Reading the interface between a minibinder and a LIM domain protein

The target is a LIM zinc-binding domain-containing protein from Lophotrochozoa, and the sequence may cover just one domain of it.

Target sequence: MPFVPPKVEKCETCGKSVYAAERQEAGGRIYHKLCFKCTVCKITLKLNNYSQADGVLYCKTDYQKNVLAKNAQISM

Starting binder, 76 residues: SEEEEAGVPDPGEPLQARTMVAIMREIFREARRRGASKAELYEIINTMENIARASGVMTARTRRNLRIMRRLVAAS

Folding the sequences together gives this model.
Amino acid sequence: MPFVPPKVEKCETCGKSVYAAERQEAGGRIYHKLCFKCTVCKITLKLNNYSQADGVLYCKTDYQKNVLAKNAQISM
Amino acid sequence: SEEEEAGVPDPGEPLQARTMVAIMREIFREARRRGASKAELYEIINTMENIARASGVMTARTRRNLRIMRRLVAAS
């Protein structure tokens, strides 16, 4: 199967096409910059302040509260 | 104590709306710096509008920002 150029990349969050100026790549996934938001508080993220678990985006604060703290509770 | 909500924006202008407008302006500026065509700029603006509607932040400020961007494209 011939290689298809990735000109029409799809946003991991919304599934719609992503063009160069709106493109945000993180963790091997493509997003619109406007779709690159914390799942909990909806604040827009940047590469220097995001965290990710199982493809779900978090700001650092919500990652600590909702992923790391909950994992620590489980391993009691 | 549920007093952390002091400083929340007016009901018609959620905090995410102001942040989203700032990022919209950054995307638009970057697209123009990259030499995007009029057709590409309109597609980018349409995508930003669709994301704002889906995110529940289609405020008066967001609408005005999108309208200004479209006028700038038409004049270029």

The site centers on the target's helical Lys33, Leu34 and Cys35, next to His32 on a strand. Loops flank this patch, including Tyr19 to Glu22 and Cys41 to Lys46. The binder meets it with its second and third helices. All structures and effects on binding here are computed, not measured.

Each candidate adds mutations to the reference, the best binder so far, which is initially the starting design.

Q: If the binder carries methionine 48 to leucine and isoleucine 51 to asparagine, does its predicted binding get stronger?

A: No, it weakens sharply in the model. In the reference, both third-helix residues rest on target Leu34, and Ile51 also meets target His32 and Cys35. The candidate has no reliable pose. A polar amide may suit this greasy patch poorly, though either mutation could be responsible.

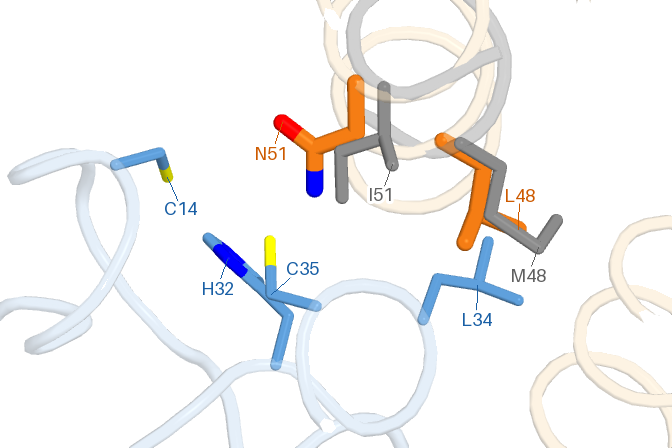
Methionine 48 to leucine and isoleucine 51 to asparagine are overlaid on the reference pose, old side chains gray and new ones orange, with target Cys14, His32, Leu34 and Cys35 in blue. Here and below, any dashes link polar atoms that lie close in one sampled model; only those that persist from model to model count as bonds in the text.

Q: Would methionine 24 to tryptophan likely compromise the binder's hold?

A: Yes, it is predicted to do so severely. Binder Met24, on the second helix, lies against target Leu34, and with tryptophan no convincing complex forms. The rigid double ring probably cannot fit where flexible methionine does.

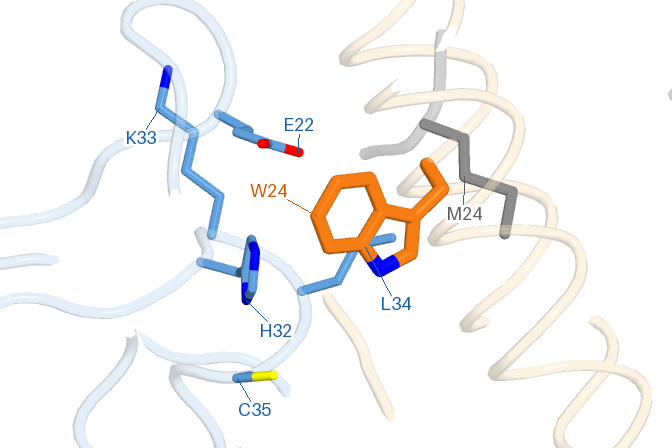
Methionine 24 to tryptophan is overlaid on the reference pose near target Glu22 and His32 to Cys35.

Q: What's the likely effect of glutamate 43 to tyrosine with isoleucine 44 to tryptophan?

A: Likely a large loss in predicted binding. These third-helix residues only graze the target, Glu43 at its Tyr19 and Ile44 at its Ala21 and Glu22. With two bulky aromatics the binder's placement becomes uncertain, perhaps because this edge lacks room.

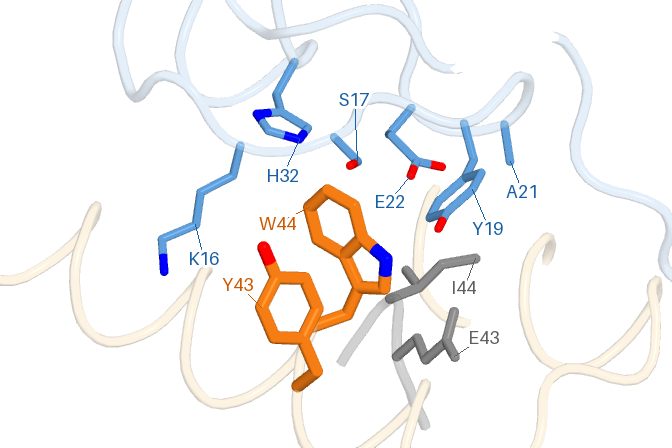
Glutamate 43 to tyrosine and isoleucine 44 to tryptophan appear with target Tyr19, Ala21, Glu22 and His32.

Q: Is isoleucine 23 to threonine with serine 55 to aspartate expected to increase affinity?

A: Yes, an increase is expected, and this candidate becomes the reference. On the second helix, Thr23 keeps isoleucine's contacts with target Leu34 and Thr44 and adds Lys33. On the third, negatively charged Asp55 turns a hydrogen bond to target Lys37 into a salt bridge. Elsewhere, binder Leu15 settles against target Ile43, and binder Thr19 hydrogen-bonds to the backbone of target Thr44. The two mutations arrive together, so neither can claim the gain.

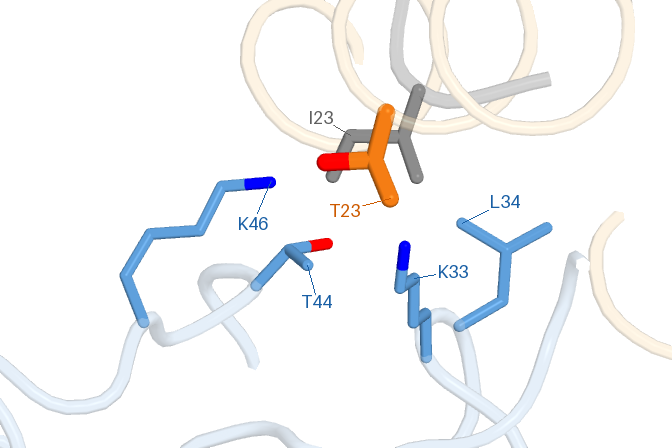
Isoleucine 23 to threonine is shown with target Lys33, Leu34, Thr44 and Lys46.

Q: If the binder carries aspartate 10 to leucine, does its modelled binding get stronger?

A: No, it is predicted to weaken greatly. Binder Asp10 sits in a loop with no lasting target contact, yet the leucine version finds no dependable pose. The contacts do not explain this.

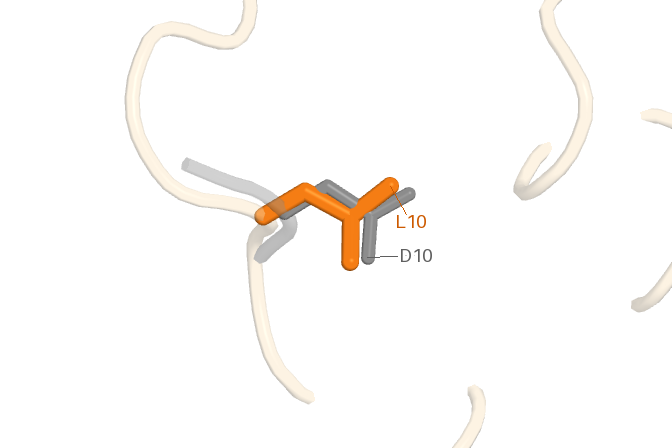
Aspartate 10 to leucine is overlaid on the reference pose, with no target residue near enough to draw.

Q: Would glutamate 43 to aspartate likely compromise the binder's hold?

A: Unlikely; the predicted hold tightens, and the mutation is carried forward. Binder Glu43 leans on target Tyr19 in the reference. Aspartate preserves that contact and adds a hydrogen bond to the same residue. Being one carbon shorter, it plausibly positions the same acidic group better.

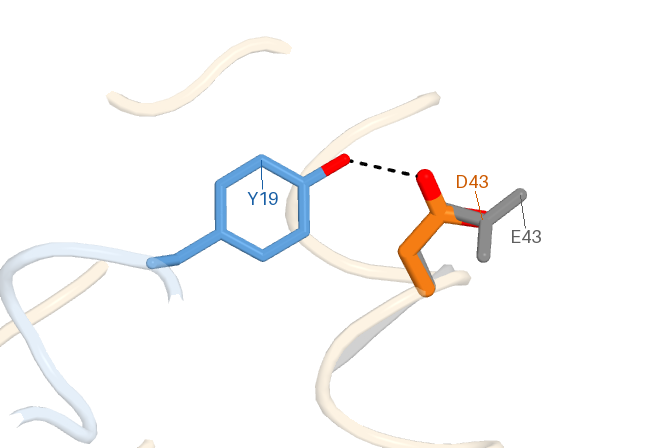
Glutamate 43 to aspartate is shown beside target Tyr19.

Q: What's the likely effect of leucine 15 to arginine with alanine 31 to valine?

A: Likely a steep loss in computed binding. On the second helix, Leu15 covers target Ile43 and Ala31 just brushes target Ala21. The candidate cannot be placed with confidence. Arginine may spoil a nonpolar contact, valine may crowd its surroundings, or both.

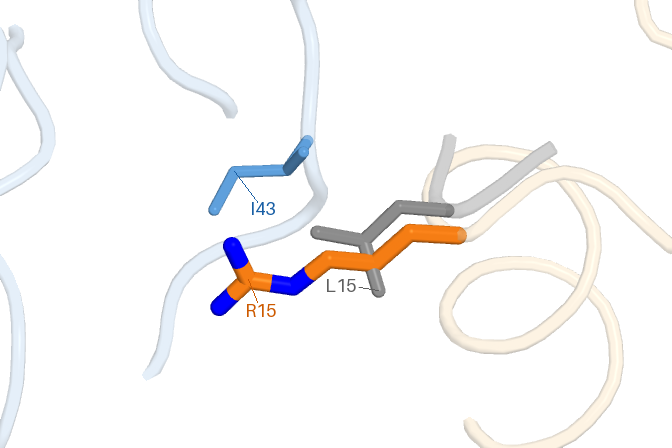
Leucine 15 to arginine is shown beside target Ile43.

Q: Is arginine 34 to glutamine with aspartate 43 to valine expected to increase affinity?

A: No; a large decrease is expected. Binder Arg34, on the second helix, lies along target Ala20 and Ala21, while binder Asp43 bonds to target Tyr19. No trustworthy pose remains. Glutamine has less reach and valine's side chain cannot hydrogen-bond, so either could loosen the grip on this loop.

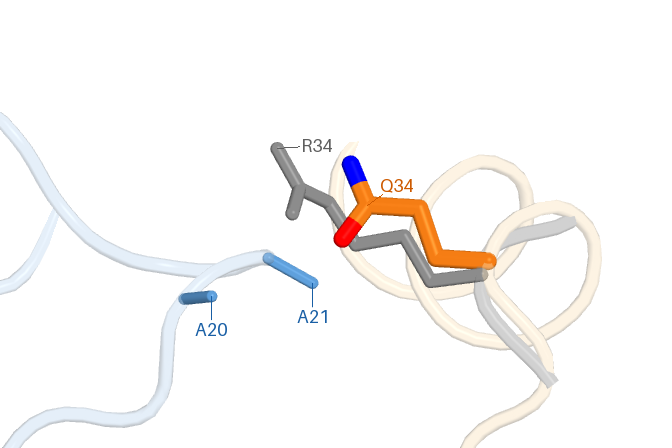
Arginine 34 to glutamine is overlaid on the reference pose by target Ala20 and Ala21.

Q: If the binder carries threonine 19 to tyrosine and threonine 62 to isoleucine, does its predicted binding get stronger?

A: Yes, it strengthens in the model, and both mutations join the reference. Binder position 19, on the second helix, trades its hydrogen bond to the backbone of target Thr44 for packing against target Ile43, a reasonable partner for a ring. Binder Thr23 switches from simply touching target Thr44 to hydrogen-bonding with it. Position 62, on the fourth helix, has no consistent target contact before or after, but its contribution cannot be excluded.

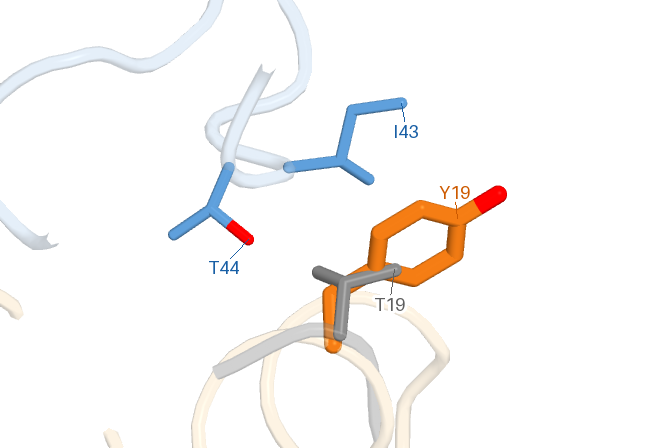
Threonine 19 to tyrosine appears with target Ile43 and Thr44.

Q: Would tyrosine 19 to arginine with methionine 20 to isoleucine likely compromise the binder's hold?

A: Yes, the modelled hold suffers badly. Both second-helix positions keep their partners, 19 with target Ile43 and 20 with target Leu34. Binder Gln16 gains a hydrogen bond to the backbone of target Lys42, while binder Thr23 loses its bond to target Thr44. These modest shifts hardly explain so large a drop. Positive charge near a lysine-bearing loop, or isoleucine's branched shape, may contribute.

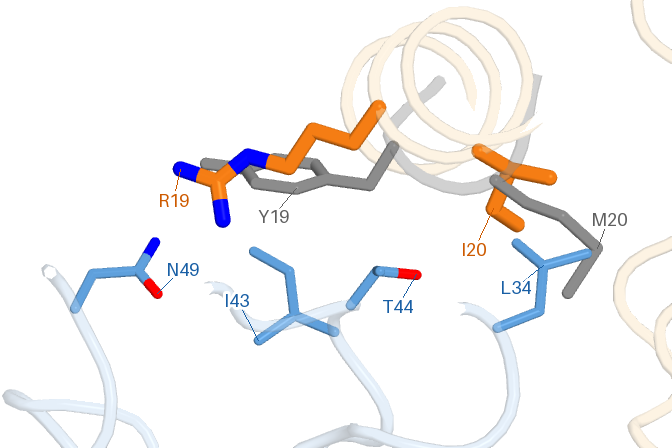
Tyrosine 19 to arginine and methionine 20 to isoleucine appear with target Leu34, Ile43, Thr44 and Asn49.

Q: What's the likely effect of isoleucine 51 to alanine?

A: Likely a major loss in predicted binding. Binder Ile51 spans target His32, Leu34 and Cys35, whereas alanine reaches only Leu34. The position seems to need nonpolar bulk, which also fits the earlier candidate with asparagine here.

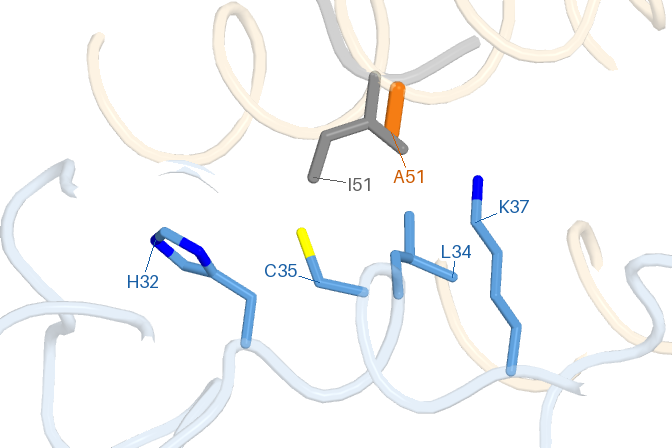
Isoleucine 51 to alanine is shown with target His32, Leu34, Cys35 and Lys37.

Q: Is tyrosine 19 to glutamate expected to increase affinity?

A: No; a decrease is expected. The binder's ring leaves target Ile43, and glutamate merely skims target Thr44. Binder Leu15 also loses target Ile43, and binder Thr23 its hydrogen bond, although binder Ile27 gains contact with target Leu34. A charged group is probably a poor cover for the target's isoleucine.

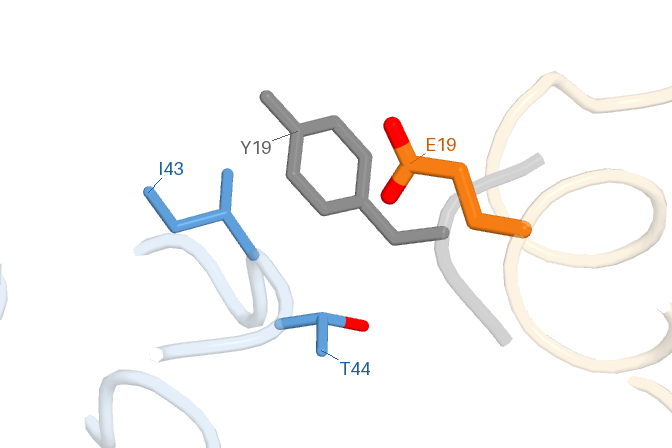
Tyrosine 19 to glutamate is shown with target Ile43 and Thr44.

Q: If the binder carries aspartate 55 to alanine, does its computed binding get stronger?

A: No, it is predicted to stay about the same, and the reference keeps Asp55. The salt bridge with target Lys37 dwindles to a glancing contact at no clear cost, perhaps because water competes for both charges. This hints, without proving, that binder Thr23 matters more in the earlier pair.

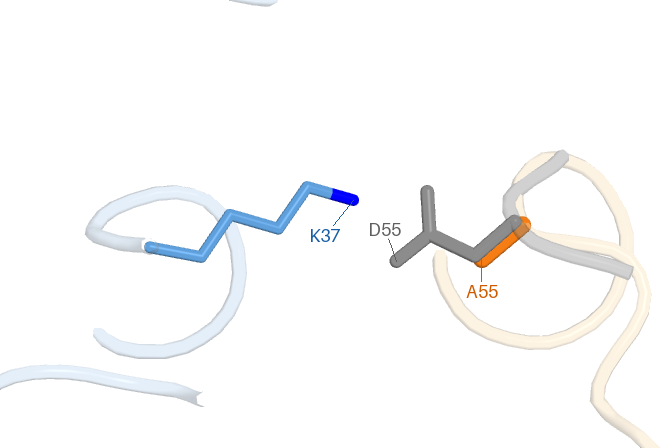
Aspartate 55 to alanine is shown beside target Lys37.

Q: Would isoleucine 27 to tryptophan likely compromise the binder's hold?

A: Yes, a far weaker hold is predicted. Binder Ile27, on the second helix, nestles against target Glu22 and Lys33. Tryptophan leaves the pose unresolved, presumably because it overfills that space.

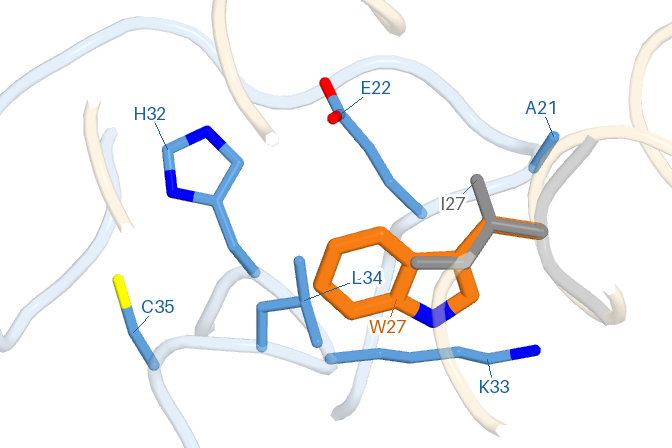
Isoleucine 27 to tryptophan is overlaid on the reference pose near target Ala21, Glu22 and His32 to Cys35.

Q: What's the likely effect of isoleucine 27 to asparagine with methionine 48 to glutamine?

A: Likely a heavy loss in modelled binding. The pose shifts: position 27 gives up target Glu22 and Lys33 for a faint touch on Ala21, and position 48 leaves target Leu34 to graze Glu22. Binder Leu15 and Tyr19 come off target Ile43, and binder Thr23 loses its hydrogen bond. Together, the amides seem unable to replace nonpolar packing.

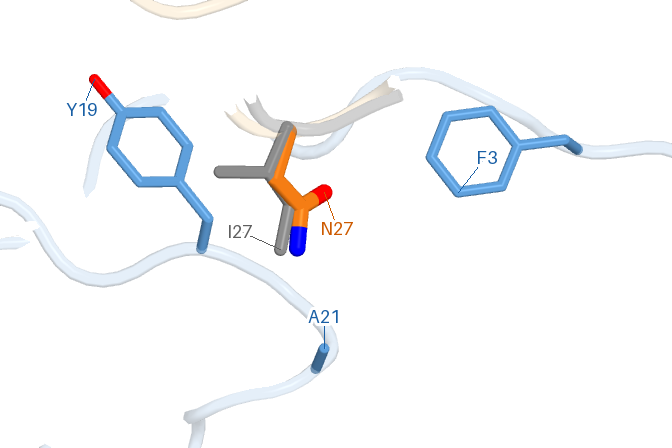
Isoleucine 27 to asparagine appears with target Phe3, Tyr19 and Ala21, the reference binder overlaid on the candidate's pose.

Q: Is aspartate 43 to proline with methionine 48 to serine expected to increase affinity?

A: No; a sharp decrease is expected. The original residues engage target Tyr19 and Leu34 respectively, and the candidate has no credible placement. Proline may distort the third helix, and small, polar serine may leave target Leu34 uncovered, but their effects cannot be separated.

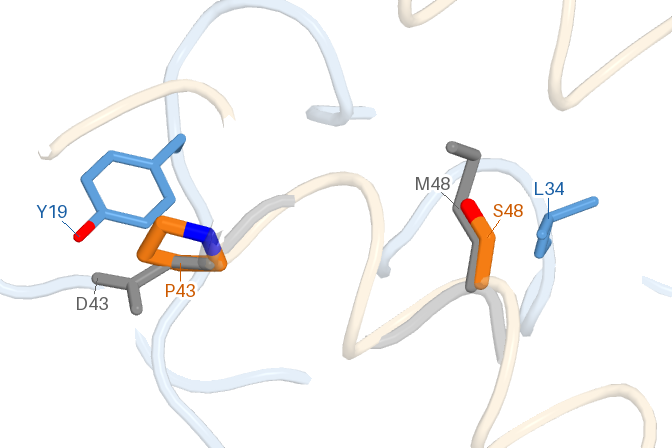
Aspartate 43 to proline and methionine 48 to serine are overlaid on the reference pose by target Tyr19 and Leu34.

The best design combines threonine 19 to tyrosine, isoleucine 23 to threonine, glutamate 43 to aspartate, serine 55 to aspartate and threonine 62 to isoleucine. It is predicted to bind far better than the start, with a confidently modelled interface.

Final sequence: SEEEEAGVPDPGEPLQARYMVATMREIFREARRRGASKAELYDIINTMENIARADGVMTARIRRNLRIMRRLVAAS

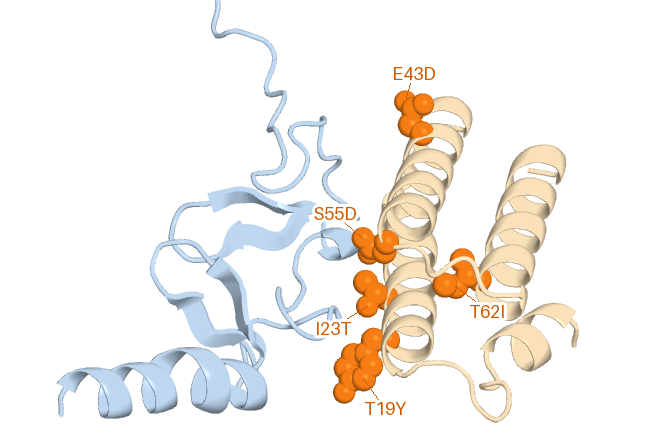
The final complex shows the target in pale blue and the binder in pale orange, with side chains that differ from the start as orange spheres.

The predictions favor a binder that surrounds target Leu34 with fitted nonpolar side chains: methionines at 20, 24 and 48 and isoleucine at 51, with Ile27 alongside against target Glu22 and Lys33. Single mutations support this at 24, 27 and 51, while the evidence for 20 and 48 comes from pairs.

Around that core, they favor binder Leu15 and Tyr19 over target Ile43, a small hydroxyl-bearing side chain at 23 for target Thr44, and a short acid at 43 for target Tyr19. The final model also sets binder Arg34 against target Ala20 and Ala21 and pairs binder Glu26 with target Lys33 and Lys46, though neither residue is tested alone. The salt bridge from position 55 appears optional.

The predictions disfavor tryptophan at binder 24 or 27, small or polar replacements in the nonpolar core, and charge at 19. They also favor keeping binder Asp10, a reminder that a residue can matter without steadily touching the target.